Mutating a nanobody against an archaeal oxidase-like protein

The target is a pyridoxamine 5'-phosphate oxidase N-terminal domain-containing protein from a Candidatus Bathyarchaeota archaeon. The binder is a 113-residue nanobody, numbered sequentially along its chain rather than by an antibody convention.

Target sequence: MNHKSVELQEIWKYLDGEPHVFLATVDVDQPRVRPVTLIHLKEKLYVTAGSNDAKVKQIKQNSKTEFCLLLEKDERKGTVRAECIAQIVEDKDVKADVFNNISFAKEFWKSPDDPNYTVIKLKPISFEYMKPETIEAVKIEV

Starting nanobody: EVQLVESGGGVVQPGGSLRLSCVASRIIFSFDQMAWYRQTPGNQRDWLATIIIGGWTWYADSVKGRFTVSRDNAKNTVYLQMNSLRPEDTALYYCRDEENEYWGQGTLVTVSS

A model of the two together, with the target as the first chain:
């Protein structure tokens, strides 16, 4: 199914514009979920966080994550769910690029060198997409 | 350890207004998800309102339209604007950092004639 479908292009468009998603992490054996702002740059996905946040600790112990984005188009509803592997970004150039290309970073951190500034990269391994236009569900391996 | 400090409680007549503040330590705090709760004696804490990064908010039915949560990130502060107060709003009000599970010590609101 996965020779770069039209659906995958639609998904990437929905992930533009710093959408709010629900991000699930694992705390030992307990699922945790919270809303976060998803950052999409050149088909790479990130979340910023405070360095001492619970999700940062959880991801360091277990990289398995999933997010869900609720969609609306012309009053029709849909979803994008993404199974992801999360990784704490150590590369200072990547951290600076994320910091400088998002709308809200300076509200929380003075610079990309702020010790409280952490970037999480989310590598999607699959999407589950329920289209708002047709109410059609598809799974896409990435 | 993060400290959350609520303030702005006091005595007010029915129909009045109060604005509560919750100030957080800057060192270990990111405001991912902050919430307000209240508690009356002998009862569990009741959720009232939540605000997340990016400014999205939602409210319990009992306070929707009367209470507004907001934030000032430069001051590491979350607010609860309470309008059209009723005697049943009398309670100890807490803020909570939902991501990190920290509670403040609370600020008392009393609504009475």
């Amino acid at each position: 199914m996965n020779h770069k479908s039209v659906e995958l292009q639609e998904i990437w468009k929905y992930l533009d514009g710093e959408p709010h998603v629900f991000l699930a992490t694992v705390d030992v054996d307990q699922p945790r979920v919270r809303p976060v702002t998803l950052i999409h740059l050149k088909e790479k996905l990130y979340v910023t966080a405070g360095s001492n946040d619970a999700k940062v600790k959880q991801i360091k112990q277990n990289s398995k994550t999933e997010f869900c984005l609720l969609l609306e188009k012309d009053e029709r509803k849909g979803t994008v769910r993404a199974e992801c592997i999360a990784q704490i970004v150590e590369d200072k150039d990547v951290k600076a690029d994320v910091f400088n290309n998002i709308s809200f970073a300076k509200e929380f951190w003075k610079s990309p060198d702020d010790p409280n500034y952490t970037v999480i990269k989310l590598k999607p391994i699959s999407f589950e997409y329920m289209k708002p236009e047709t109410i059609e569900a598809v799974k896409i391996e990435v | 350890e993060v400290q959350l400090v609520e303030s702005g409680g006091g005595v007010v007549q029915p129909g009045g207004s109060l604005r509560l503040s919750c100030v957080a330590s800057r060192i270990i705090f990111s405001f991912d998800q902050m919430a307000w709760y209240r508690q009356t004696p002998g009862n569990q804490r009741d959720w009232l309102a939540t605000i997340i990064i990016g400014g999205w908010t939602w409210y319990a039915d009992s306070v929707k339209g009367r209470f507004t949560v907001s934030r000032d990130n430069a001051k590491n502060t979350v607010y609860l604007q309470m309008n059209s107060l009723r005697p049943e709003d009398t309670a100890l009000y807490y803020c909570r950092d939902e991501e990190n599970e920290y509670w403040g010590q609370g600020t008392l609101v009393t609504v009475s004639s």

The site on the target includes the aromatic residues F104, F108 and W109, a strand surface formed by H20, P35, V36 and T37, and a charged patch where R34 and K55 lie near the acidic D53. All structures and outcomes here come from computed predictions of the interface, and no affinity has been measured. Each variant is made from the best design so far and compared with it.

The first variant carries D32A in CDR1. The binder's aspartate forms a salt bridge with target K55, while lying near the like charge of target D53. The predicted outcome is a loss of affinity, and the starting design stays. The variant has no reliable pose, but the result suggests that the salt bridge is worth more than relief from the repulsion.

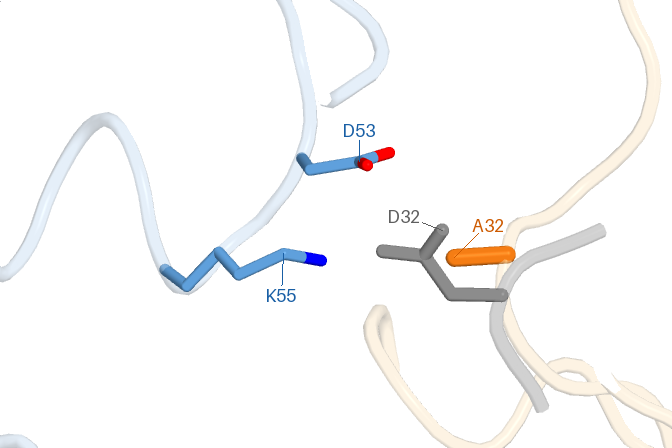
D32A beside target D53 and K55, with the old side chain gray, the new one orange and target residues blue. Throughout, dashed lines are the polar contacts of just the one model drawn; the text follows the consensus of the predictions, so the two can differ.

Next come F29Q in CDR1 and N100R in CDR3. Binder F29 grazes target N116, and binder N100 hydrogen-bonds to the backbone of target A54. The computed effect is unfavorable for binding, so both are dropped. The complex cannot be placed with confidence, and either mutation could be responsible.

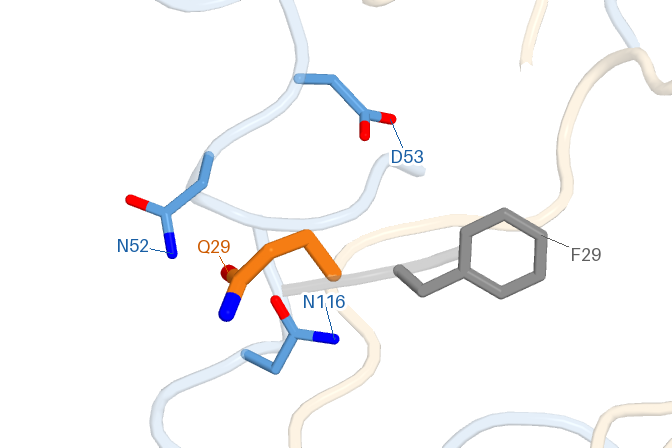
F29Q, overlaid on the earlier design's pose, near target N52, D53 and N116.

G55D and W58F alter two CDR2 residues that make no consistent contact with the target. Carrying both, the binder is predicted to bind about as well as before, and the pair is not adopted. Neither new side chain engages the target steadily, which probably explains the tolerance.

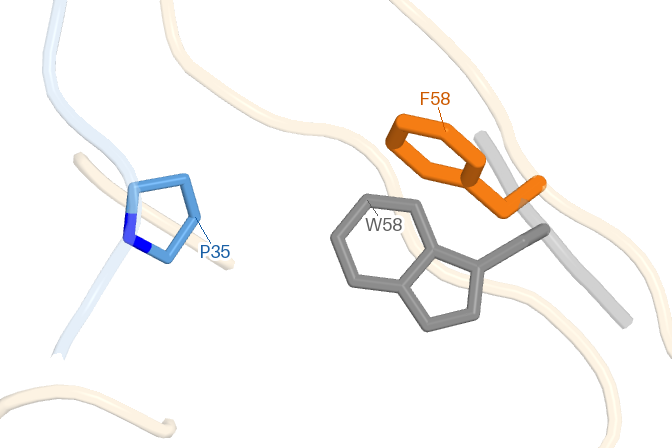
W58F shown with target P35.

I27Y replaces a CDR1 isoleucine that only brushes target N52 and N116. This mutation is predicted to strengthen binding and is carried forward. The tyrosine rests against N116, plausibly because its ring reaches farther than isoleucine can. The gain comes despite lost packing between binder I53 and target F104, binder W56 and target H20, and binder E99 and target D53.

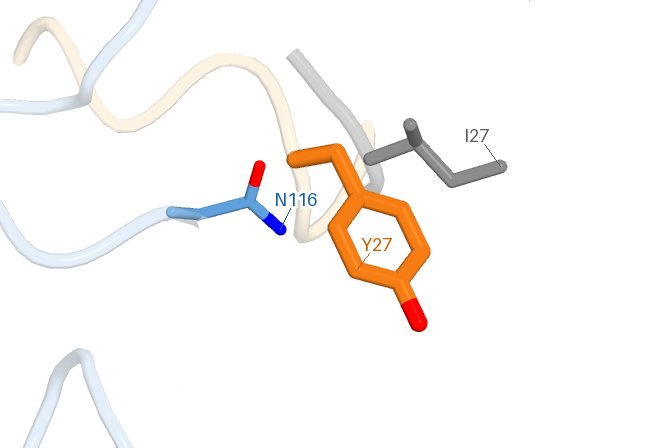
I27Y beside target N116.

The next variant combines S30I in CDR1 with I53V in CDR2. At this point binder S30 scarcely reaches target D53, and binder I53 lies against target V36. As a result of the pair, predicted affinity rises, and both are kept. I30 meets target F108, while V53 contacts target H20, P35 and V36. Binder F29, F31 and E99 also pick up packing against target A49, F104 and D53, respectively. A greasier residue at 30 and a smaller one at 53 may let the loops settle closer, though their contributions cannot be separated.

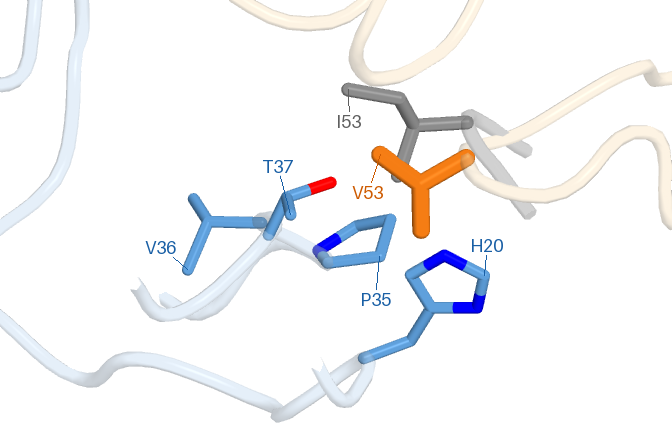
I53V with target H20, P35, V36 and T37.

F31Y in CDR1 is then paired with W58F in CDR2. Binder F31 sits against target F104 and F108, whereas W58 has no steady partner. The predicted outcome is a gain of affinity, making this the best design so far. Y31 keeps the same aromatic neighbors and F58 still makes no lasting contact, so the contacts do not explain the gain or show which mutation supplies it.

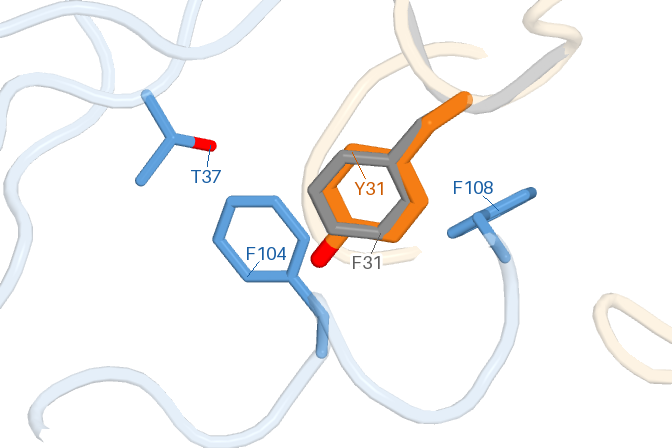
F31Y with target T37, F104 and F108.

V53I in CDR2 comes with E99D in CDR3. Binder V53 covers target H20, P35 and V36. Binder E99 forms salt bridges with target R34 and K55, hydrogen-bonds to the backbone of target A54 and K55, and lies along both residues and the like-charged target D53. The modelled effect is strongly unfavorable for binding, and neither mutation is kept. No dependable pose emerges. Aspartate keeps the charge but is one carbon shorter, so it may fail to reach those partners, although V53I could contribute.

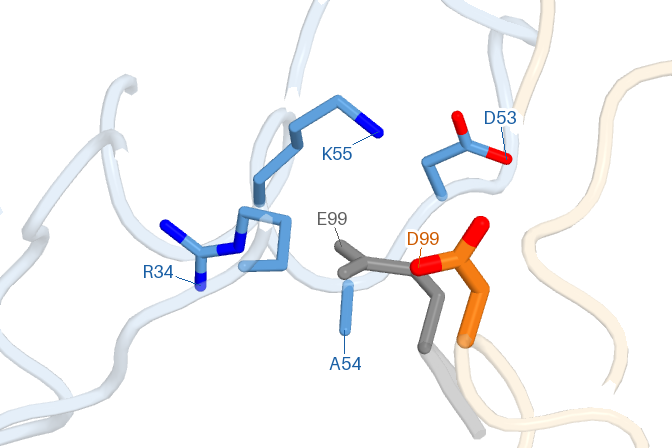
E99D with target R34, D53, A54 and K55.

G54P replaces a CDR2 glycine that lightly touches target H20. With proline there, the binder is expected to bind far more weakly, so glycine stays. The proline packs against H20, binder Y31 reaches target W109, and binder V53 gains contact with target F104 and a backbone hydrogen bond to target T37. However, binder F29 leaves target A49 and G50, and binder I30 leaves target F108. Proline's restricted backbone may shift the nanobody at the expense of CDR1, a reminder that new contacts can cost more than they add.

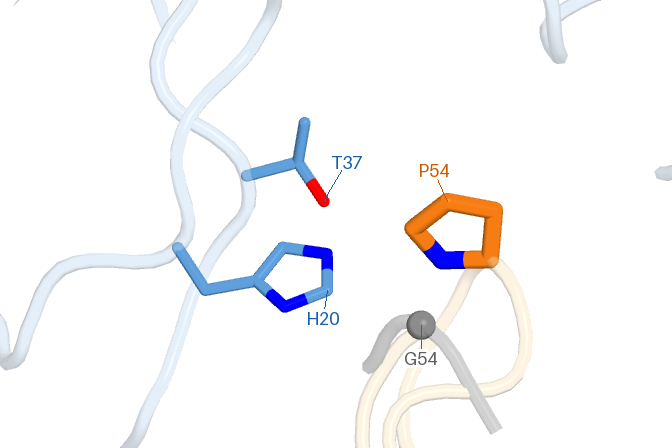
G54P near target H20 and T37.

Y31D and V53A change the CDR1 ring that meets target F104 and F108 and the CDR2 valine that meets target H20, P35 and V36. Together they are predicted to weaken binding greatly and are discarded. D31 hydrogen-bonds to target T37, including its backbone, but gives up the aromatic packing. A53 retains only target P35, and binder F29 loses target G50. The hydrogen bonds apparently cannot repay the lost nonpolar contact.

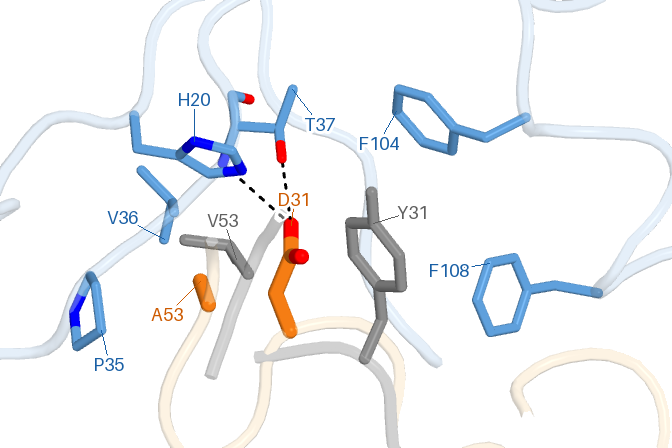
V53A and Y31D with target H20, P35, V36, T37, F104 and F108.

E99N changes only the CDR3 glutamate that bridges target R34 and K55. As a result, computed affinity falls sharply, and E99 stays. There is no trustworthy pose to inspect. Asparagine is both neutral and shorter, so lost charge, lost reach or both are likely causes.

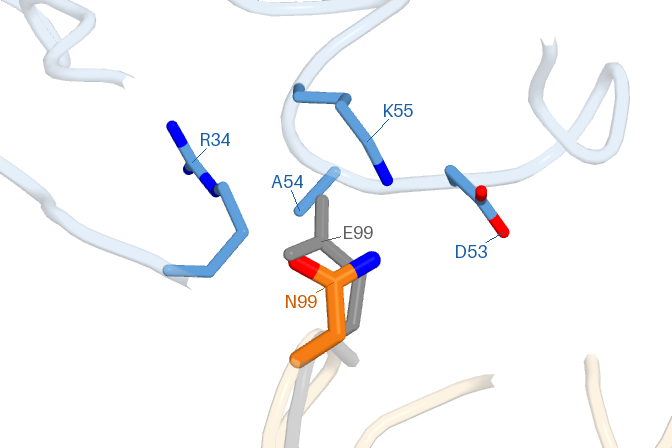
E99N, overlaid on the earlier design's pose, with target R34, D53, A54 and K55.

F29G removes a CDR1 ring that by now nestles among target A49, G50, F104, F108 and W109. The predicted outcome is a large loss of affinity, and the variant is set aside. Glycine merely skims target D53. Binder I30 loses target F108, binder Y31 trades target F104 for W109, and binder N100 gains a hydrogen bond to target D53. The mutation probably empties a hydrophobic pocket and may also loosen the loop.

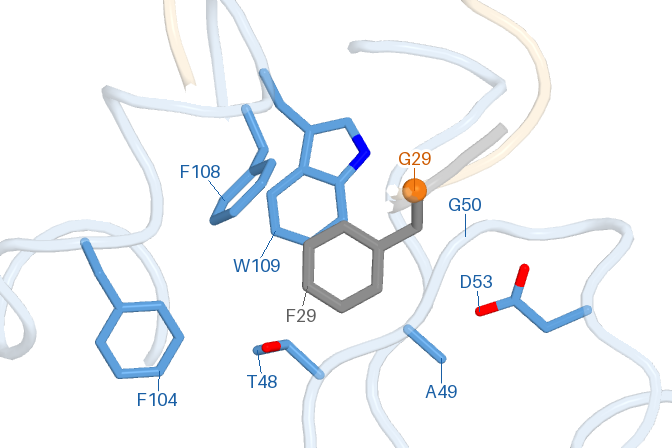
F29G with target T48, A49, G50, D53, F104, F108 and W109.

F29L puts leucine in place of the same ring in that pocket. Its computed effect on binding is unfavorable, though less so than glycine's, and F29 is retained. Leucine keeps target A49, F108 and W109 but misses G50 and F104. Binder I30 again loses target F108, while binder Y31 gains a hydrogen bond to target T37. A smaller hydrophobic side chain seems to fill the space only partly.

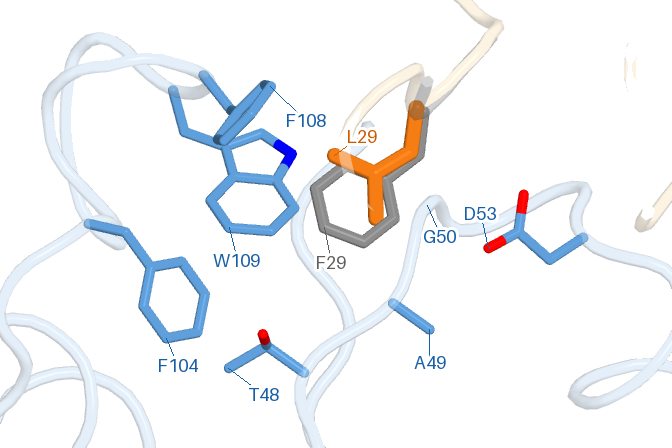
F29L with target T48, A49, G50, D53, F104, F108 and W109.

Y27T and V53Y alter the CDR1 contact with target N116 and the CDR2 contact with target H20, P35 and V36. Carrying them, the binder is severely impaired in predicted binding, so neither goes forward. Its placement is uncertain. Threonine may be too short at 27, tyrosine too bulky at 53, or both.

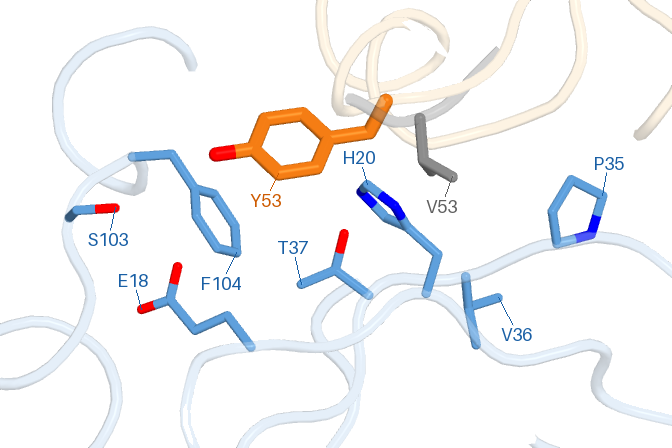
V53Y with target E18, H20, P35, V36, T37, S103 and F104.

E99V and E101D both lie in CDR3, where E99 pairs with target R34 and K55 and E101 has no regular target contact. The combination is predicted to weaken binding greatly and is dropped. No convincing pose is found. Valine cannot form salt bridges, which fits the E99N result, although a cost from E101D is not excluded.

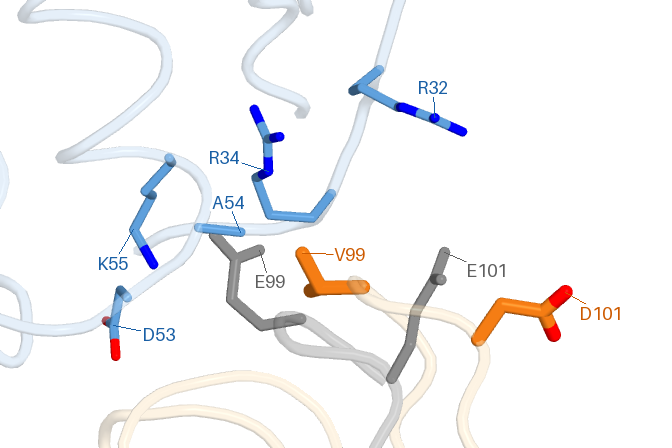
E99V and E101D with target R32, R34, D53, A54 and K55.

D32Y returns to the CDR1 aspartate that pairs with target K55 near target D53. As a result of this mutation, much predicted affinity is lost, and D32 stays. The bound arrangement is unresolved. Like alanine, tyrosine removes the salt bridge, and its bulk may explain the larger penalty.

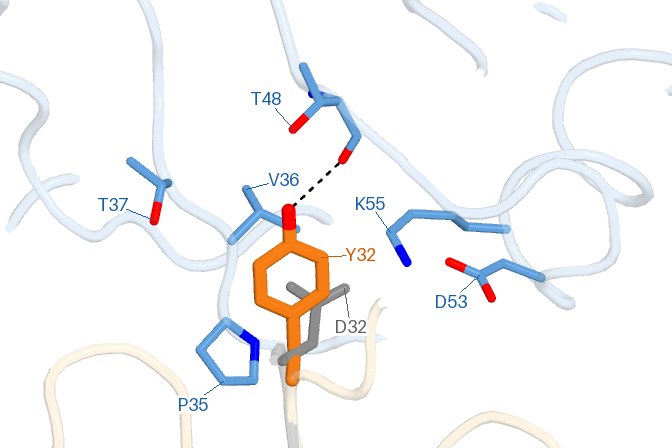
D32Y with target P35, V36, T37, T48, D53 and K55.

Y27I and V53I restore two starting residues, replacing the tyrosine against target N116 and the valine against target H20, P35 and V36. The predicted outcome is lower affinity, so the best design so far stands. Binder I53 keeps the valine's partners, but I27 only grazes target N52 and N116. Weaker packing at 27 is a plausible cause, given the earlier result for I27Y alone.

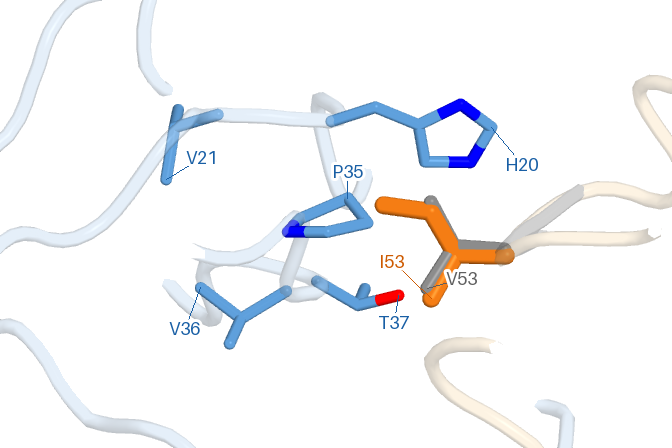
V53I with target H20, V21, P35, V36 and T37.

I30L and E99K change the CDR1 isoleucine on target F108 and the CDR3 glutamate paired with target R34 and K55. The modelled effect is highly unfavorable for binding, and both are rejected. No pose can be assigned with confidence. Lysine would bring positive charge to two positive partners, so repulsion is likely, while the effect of I30L remains unknown.

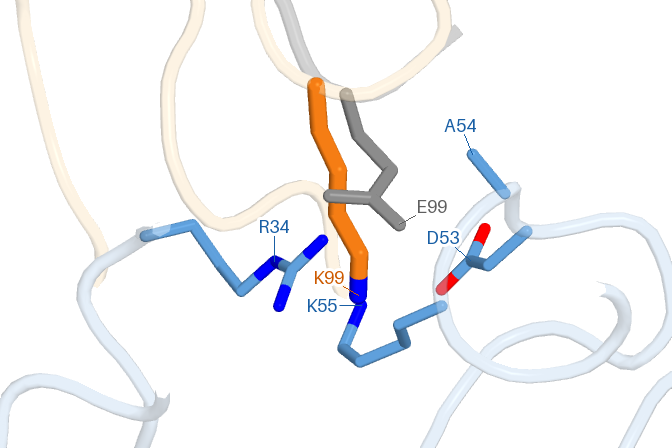
E99K, overlaid on the earlier design's pose, with target R34, D53, A54 and K55.

The best design overall carries I27Y, S30I, F31Y, I53V and W58F. It is predicted to bind far better than the starting nanobody, with moderate confidence in the modelled interface.

Final nanobody: EVQLVESGGGVVQPGGSLRLSCVASRYIFIYDQMAWYRQTPGNQRDWLATIIVGGWTFYADSVKGRFTVSRDNAKNTVYLQMNSLRPEDTALYYCRDEENEYWGQGTLVTVSS

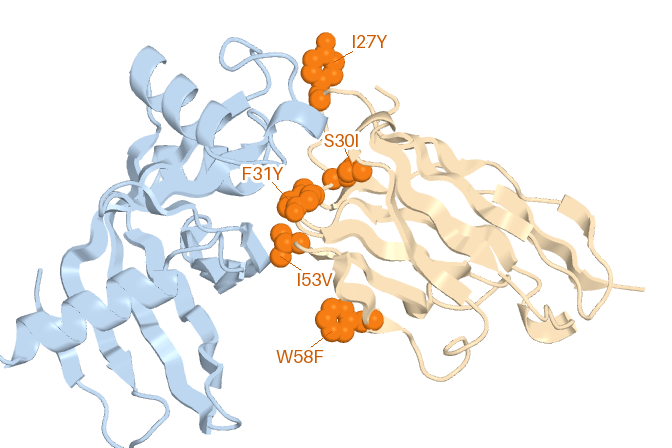
The final complex, with the target pale blue, the binder pale orange and side chains that differ from the start as orange spheres.

Against this target, the predictions favor an aromatic and hydrophobic CDR1. Binder F29 fills the pocket lined by target A49, G50, F104, F108 and W109, and binder Y27 reaches target N116. Binder I30 and Y31 add packing around target F108, although neither was tested alone. In CDR2, they favor a compact hydrophobic residue such as V53 on the target's strand surface, with glycine at 54, though position 53 was only ever changed alongside another.

At the charged patch, the predictions favor keeping binder D32 for target K55 and binder E99 for target R34 and K55, even with target D53 nearby. They argue against neutralizing either acid, shrinking binder F29 or putting proline at binder position 54. Paired mutations also caution against shortening E99, reversing its charge or exchanging the ring at binder position 31 for a small acid.